# Reading a minibinder's interface with ribosome-binding factor A

The surface this binder covers on bacterial ribosome-binding factor A spans several strands, their adjoining loops and the flanking helices. It mixes acidic and basic side chains with nonpolar ones, and the 94-residue minibinder lays two helices across it.

Target: MKTVSKERLQSLIQEKLALIIEKEMNDNALHRISITDVILSGDERTAKVYYDMYGDELAMEAVHIKLEKLKGYIRNKLGKTMKIRRLPDIIFERDTRMEMEEKIEKIIHGDDNGQQLDS

Starting binder: MKNAEKKAKKALKKIIKSMMFIIAFFLDKLKKLEKRHAKAQARLEDIEDSGDDDKKEILKALIKEYERRIKRAKKNLKRDKKLFKKLLKELEEQ

The predicted pose of the binder on its target:
């Protein structure tokens, strides 16, 4: 994997993680999530793995706890699947980017829902 | 172990139902993302004649980021739908 572009490496990691999570779907917490994005750090030593899910706060907490418990196992499986010498450290984060962007937009435009766009 | 088979089938049905919700959830997310992409494009067009080059550059970057995230969301949904179909076939075999 010496010459793969950052974007292709991010896409490959996402694909492999999705397969690993699929195999863990017997666990009630993990059958509610999907990997939405992978963002590598500039030095490619860490990978922020965005996931999202449906459910309430208890379900989200259960997923967080489970992902943290399984992080080492998931990283180990990822390393075996990708067969690369330098696997990035994995950081799981729920993908709240769209919700955060929406909140910022409402603050700037005062609850603009498209009908008040040119206020 | 008859109880184990019945328990496995029940677990599979639960996973399949969850996949229906996850697909619907992410379809809604994709729809919202596509709306934001269109809104950003319209905004960029509205300020095309302005001298605010910094705002234009910010909007162009935002549009590119939305396009990237839309592309990945579509790939992820395609994968989730394939998994859903696979699980349905497994249930039919039981």
């Amino acid at each position: 994997m010496k010459t793969v572009s950052k974007e292709r490496l991010q896409s490959l990691i996402q694909e492999k993680l999705a397969l690993i999570i699929e195999k863990e779907m017997n666990d009630n917490a993990l059958h509610r999530i999907s990997i939405t994005d992978v963002i590598l750090s500039g030095d490619e030593r860490t990978a922020k793995v965005y996931y999202d899910m449906y459910g309430d706060e208890l379900a989200m907490e259960a997923v967080h706890i489970k992902l943290e418990k399984l992080k080492g196992y998931i990283r180990n499986k990822l390393g075996k699947t990708m067969k690369i010498r330098r696997l990035p450290d994995i950081i799981f984060e729920r993908d709240t980017r769209m919700e955060m962007e929406e909140k910022i937009e409402k603050i700037i435009h005062g609850d603009d829902n498209g009908q008040q766009l040119d206020s | 172990m008859k109880n184990a088979e019945k328990k496995a089938k029940k677990a599979l049905k639960k996973i399949i139902k969850s996949m229906m919700f996850i697909i619907a959830f992410f379809l809604d997310k994709l729809k919202k993302l596509e709306k934001r992409h269109a809104k950003a494009q319209a905004r960029l067009e509205d300020i095309e004649d302005s001298g605010d080059d910094d705002k234009k550059e910010i909007l162009k970057a935002l549009i590119k980021e939305y396009e990237r995230r839309i592309k990945r969301a579509k790939k992820n949904l395609k994968r989730d739908k394939k998994l859903f179909k696979k699980l349905l076939k497994e249930l039919e075999e039981q």

All structures and outcomes here are computed, and none has been measured. Each mutant is built from and compared with the incumbent, the best design so far. Replacements are always in the binder.

## 1. Positions 68 and 79

What follows from R to K at position 68 and R to Y at position 79? In helix 2, R68 forms a salt bridge with target D37 near the like-charged target R97, while R79 rests on target A18.

Result: The pair is predicted to be deleterious. Y79 still meets A18, but K68 has no stable partner, so losing the D37 contact may be the cost.

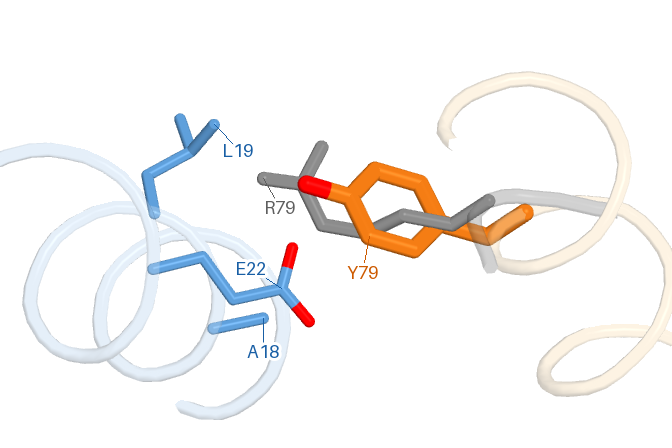
R to Y at position 79 near target A18, L19 and E22, with the old side chain gray, the new one orange and target residues blue. Throughout, dashed lines are the polar contacts of just the one model drawn; only those that persist from model to model count as bonds in the text.

## 2. Positions 33 and 72

How do L to E at position 33 and R to I at position 72 fare? L33, in helix 1, lies against target M98; R72 pairs with target E7 and D37.

Result: The mutant underperforms badly in silico, with no reliable placement on the target. Either charging a nonpolar contact or removing salt bridges could be responsible.

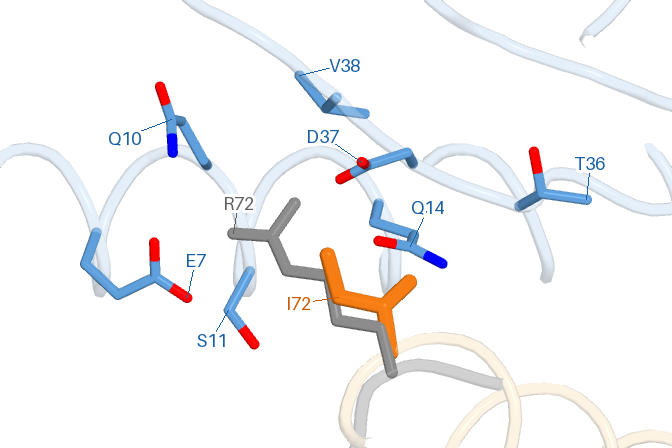
R to I at position 72 near target E7, Q14 and D37, designs superimposed.

## 3. Positions 25 and 39

What about F to E at position 25 with K to P at position 39, both in helix 1? F25 covers target D52, M53 and Y54; K39 grazes target L117.

Result: The change is computed to be highly unfavorable, and the binding mode becomes uncertain. Glutamate may repel D52, and proline may disrupt the helix.

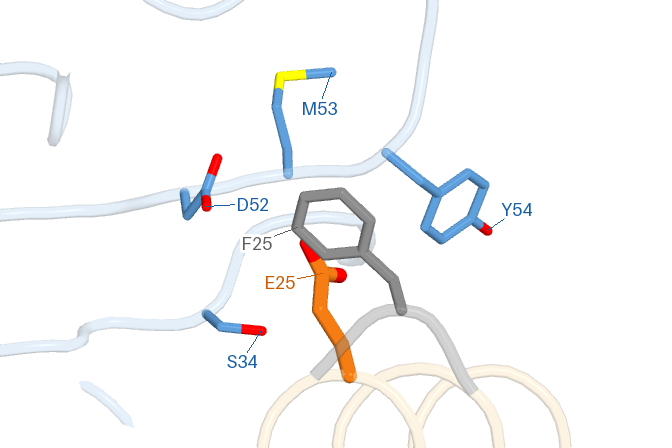
F to E at position 25 beside target D52, M53 and Y54.

## 4. Positions 36 and 79

Where do R to V at position 36 and R to L at position 79 lead? R36, in helix 1, hydrogen-bonds to the target's M98 backbone and pairs with its E102. R79 contacts target A18.

Result: The mutant is predicted to bind far more weakly. The binder shifts, bringing V36 to target M100 and L79 to target Q14 and E15. Losing arginine's polar anchoring plausibly contributes.

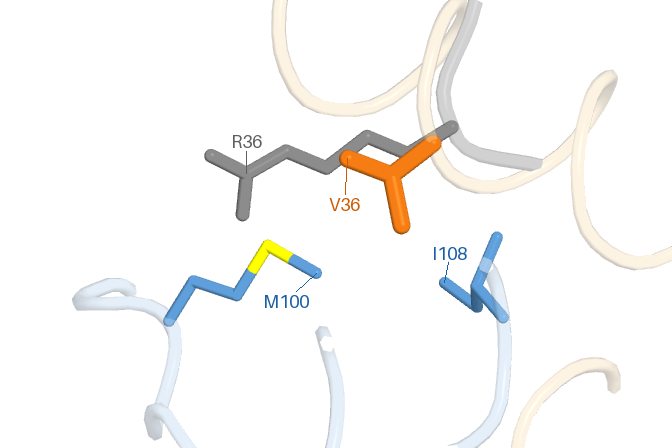
R to V at position 36 with target M100 and I108, designs superimposed.

## 5. Positions 32 and 75

What happens with K to E at position 32 and K to S at position 75? K32 leans on target M98, and K75 brushes target S11.

Result: The pair is predicted to be neutral, and the incumbent stays. E32 still touches M98 and S75 makes no lasting contact, suggesting that neither lysine's charge is essential here.

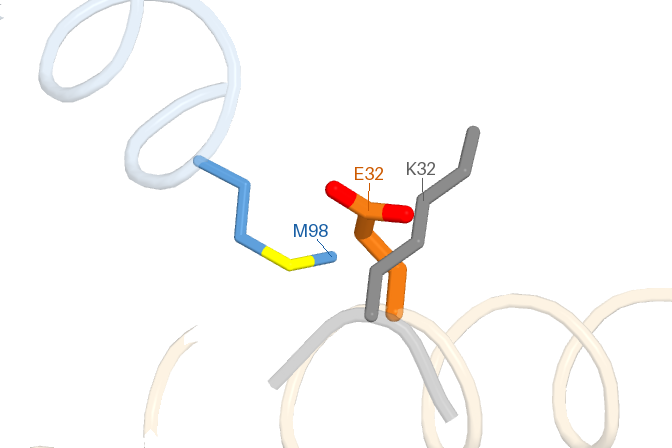
K to E at position 32 beside target M98.

## 6. Positions 36 and 79

How does the binder respond to R to K at position 36 and R to Q at position 79? R36 engages target M98 and E102, and R79 target A18.

Result: These replacements are expected to reduce affinity sharply, and no dependable pose emerges. Lysine may lack arginine's reach and hydrogen-bonding geometry, although position 79 changes here too, as in mutant 4.

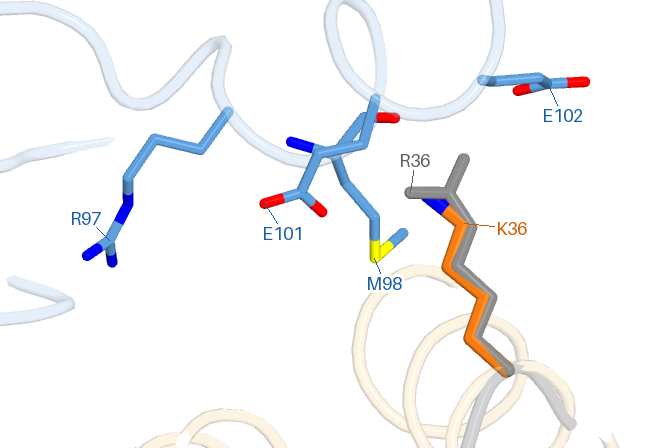
R to K at position 36 near target M98 and E102, designs superimposed.

## 7. Position 68

What does R to Y at position 68 do alone? R68 bridges to target D37 while sitting close to target R97.

Result: It outperforms in silico, and this mutant becomes the incumbent. Y68 packs against D37 and hydrogen-bonds to it; binder Y66 also engages target E105. Tyrosine probably holds D37, as lysine did not, without repelling R97.

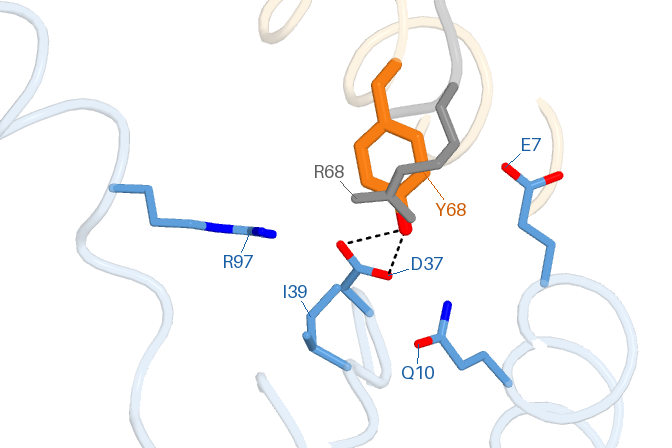
R to Y at position 68 near target D37, I39 and R97.

## 8. Position 18

What is the effect of S to T at position 18? S18, in helix 1, nestles against the target's loop residue H31.

Result: The replacement is computed to be unfavorable. T18 touches target H31 and R32, while binder K14 loses its hydrogen bond to target N28. The extra methyl may crowd the loop.

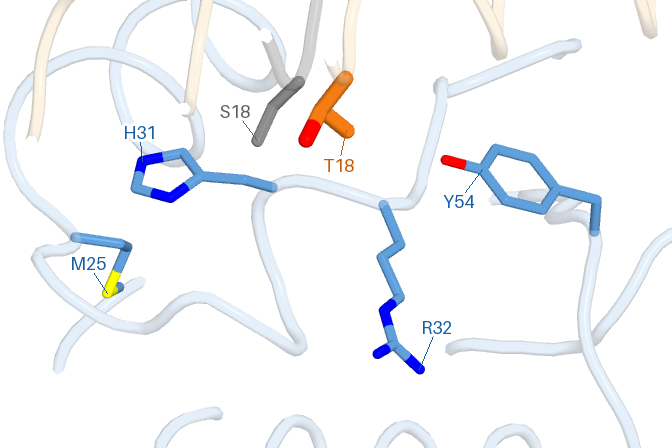
S to T at position 18 near target H31, R32 and Y54.

## 9. Positions 15 and 29

What comes of I to M at position 15 and K to Y at position 29? In helix 1, I15 contacts target M25; K29 pairs with target D52 and lies along target M98.

Result: The combination is predicted to be strongly deleterious. M15 only skims target E22 and M25, and Y29 keeps M98 but loses the salt bridge. Either loss could matter.

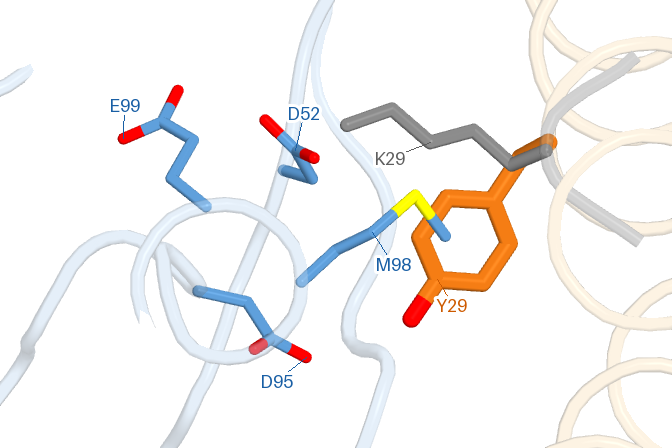
K to Y at position 29 near target D52 and M98.

## 10. Positions 25 and 39

How do F to Y at position 25 and K to R at position 39 compare? F25 covers target D52 through Y54, and K39 scarcely reaches target E105 and H109.

Result: The mutant is predicted to bind more tightly and takes over as incumbent. Y25 retains the packing and adds hydrogen bonds to D52 and the M53 backbone, while R39 forms a salt bridge with E105. Both plausibly help.

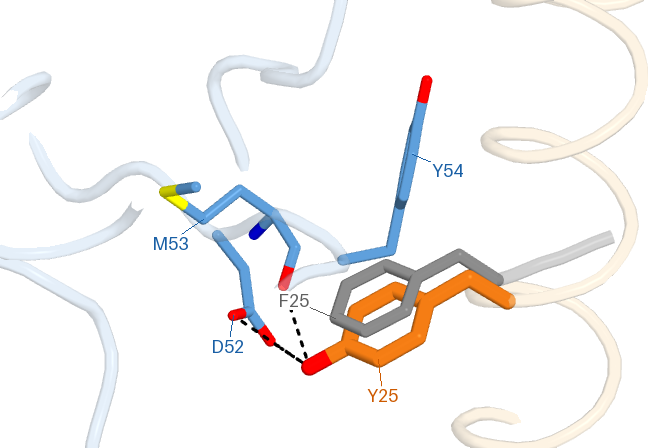
F to Y at position 25 beside target D52, M53 and Y54.

## 11. Positions 29 and 40

What about K to R at position 29 and A to Q at position 40? K29 contacts target D52 and M98; A40 has no regular partner.

Result: The mutant underperforms in silico. R29 adds a salt bridge with target E99 and Q40 hydrogen-bonds to target E105, but binder L62 loses its packing on E105. The new contacts may disturb an existing fit.

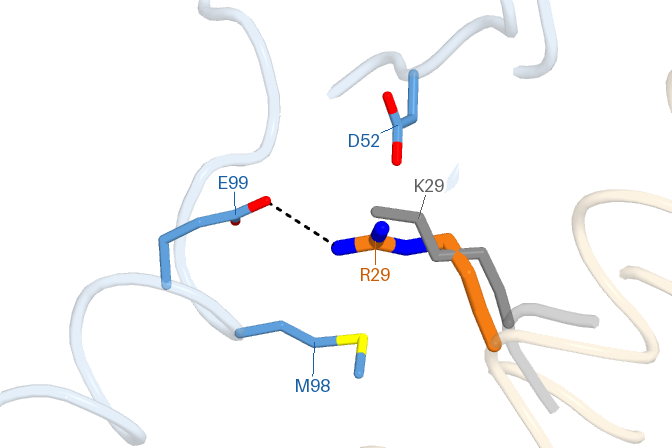
K to R at position 29 near target D52, M98 and E99.

## 12. Position 25

How does Y to H at position 25 fare? Y25 packs across target D52 through Y54, hydrogen-bonding to D52 and the M53 backbone.

Result: Histidine is expected to reduce affinity. It preserves the hydrogen bonds but not the packing, suggesting that the larger ring matters.

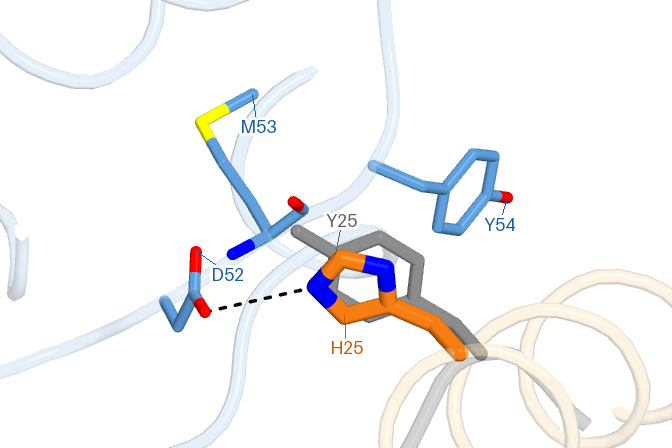
Y to H at position 25 beside target D52, M53 and Y54.

## 13. Positions 18 and 65

What follows from S to T at position 18 with E to A at position 65? S18 now touches target H31 and hydrogen-bonds to target Y54. E65, in helix 2, sits near the like-charged target E101.

Result: The pair is computed to be unfavorable. A65 removes the like charge and hardly touches E101, but T18 meets target H31 and R32 without the Y54 bond. Threonine is the likelier cause, given mutant 8.

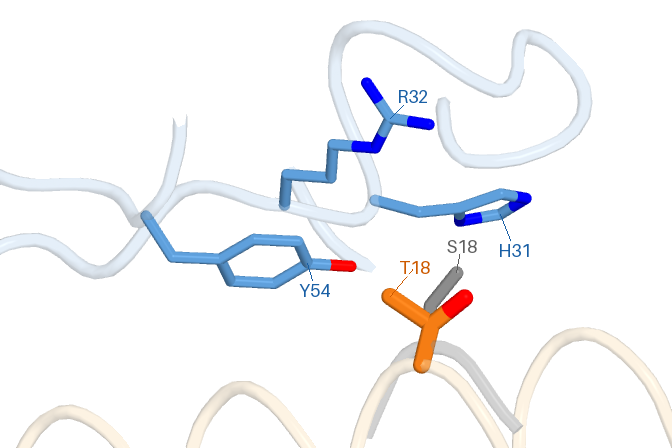
S to T at position 18 near target H31, R32 and Y54.

## 14. Positions 32 and 73

What happens with K to R at position 32 and A to Y at position 73? K32 now just grazes target M98 and S119; A73 makes no consistent contact.

Result: The mutant is predicted to bind more weakly. R32 packs against M98 and pairs with target D118, while Y73 brushes target D52, D95 and M98. Binder R39 loses its bridge to target E105, which may outweigh these gains.

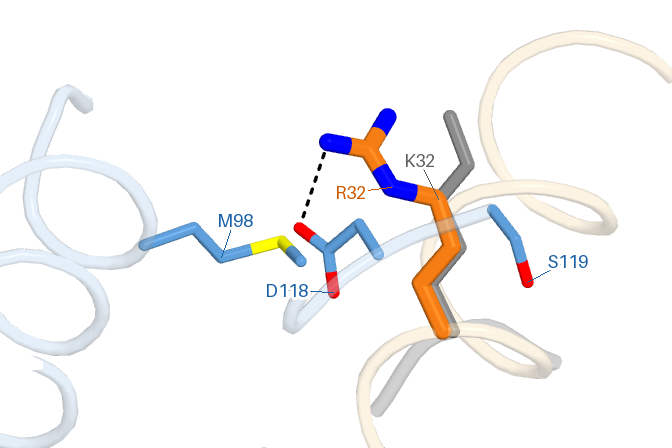
K to R at position 32 near target M98, D118 and S119.

## 15. Positions 25 and 39

Where does Y to H at position 25 lead alongside R to K at position 39? Y25 covers target D52 through Y54, and R39 pairs with target E105.

Result: The mutant underperforms severely in silico. H25 keeps the hydrogen bonds but packs only against M53, and K39 loses E105. The drop exceeds that of histidine alone, implying that arginine at position 39 contributes.

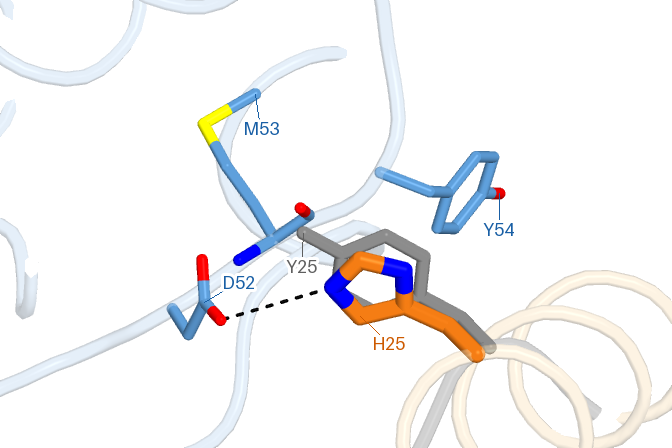
Y to H at position 25 with target D52, M53 and Y54.

## 16. Positions 76 and 83

What do N to H at position 76 and L to E at position 83 bring? In helix 2, N76 hydrogen-bonds to the target's Q14 and T36 backbone; L83 rests on target E22.

Result: They are computed to be very unfavorable. The binder moves, H76 bonds to target S34 instead, and binder S18 and I22 lose target Y54. Repulsion between E83 and E22 may contribute.

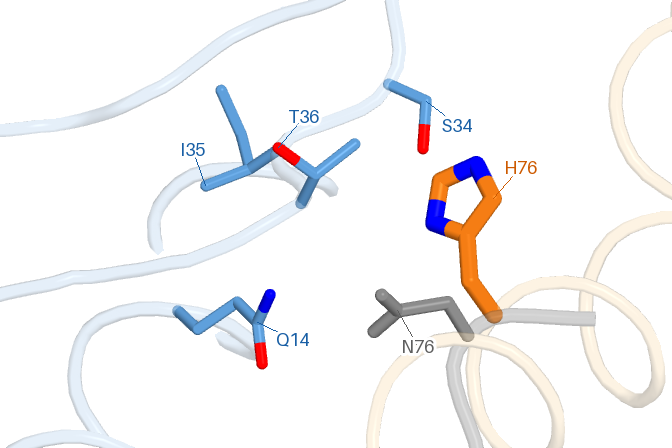
N to H at position 76 near target Q14, S34 and T36.

## 17. Positions 25 and 43

How do Y to N at position 25 and R to Q at position 43 fare? Y25 spans target D52 through Y54; R43 pairs with target E105 and leans on target H109.

Result: They are expected to reduce affinity greatly. N25 finds no steady partner, and Q43 only skims E105 and H109. Helix 1 probably loses its grip at both sites.

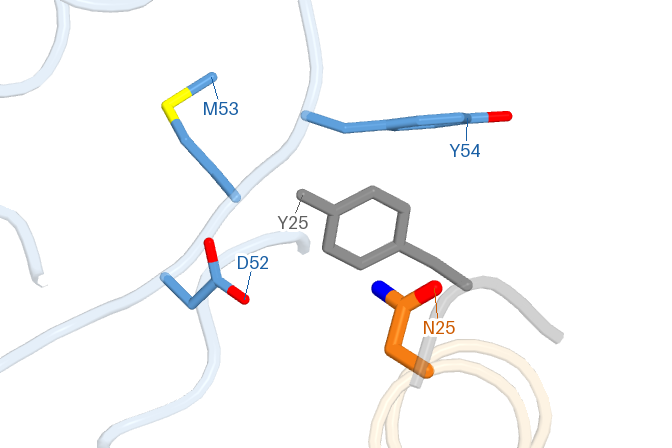
Y to N at position 25 beside target D52, M53 and Y54.

## The final design

Mutant 10 is the overall best, carrying R to Y at position 68, F to Y at position 25 and K to R at position 39. It is predicted to bind far more tightly than the start, with a confidently modelled interface.

Final binder: MKNAEKKAKKALKKIIKSMMFIIAYFLDKLKKLEKRHARAQARLEDIEDSGDDDKKEILKALIKEYEYRIKRAKKNLKRDKKLFKKLLKELEEQ

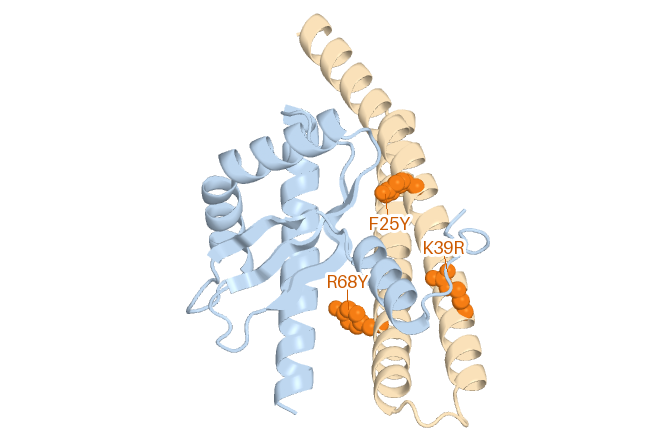
The final complex, with the target pale blue, the binder pale orange and side chains that differ from the start as orange spheres.

## What this target wants

The predictions favor tyrosines that both pack and hydrogen-bond: at binder position 25 against target D52 through Y54, and at 68 against target D37. They also favor a small serine at 18, beside target H31, and arginine at 39, facing target E105.

Other preferences rest on paired replacements and are less certain. Binder K29, R36, R43 and R72 supply positive charge to target D52, E102, E105 and D37, respectively. Binder I15, L33 and L83 provide nonpolar packing, and N76 bonds to the target's backbone.

The predictions argue against smaller side chains at 25, threonine at 18 and, more tentatively, acids facing target D52 or E22. Lysine appears a poor stand-in for an engaged arginine, and extra contacts seem unhelpful when they displace existing ones at target E105.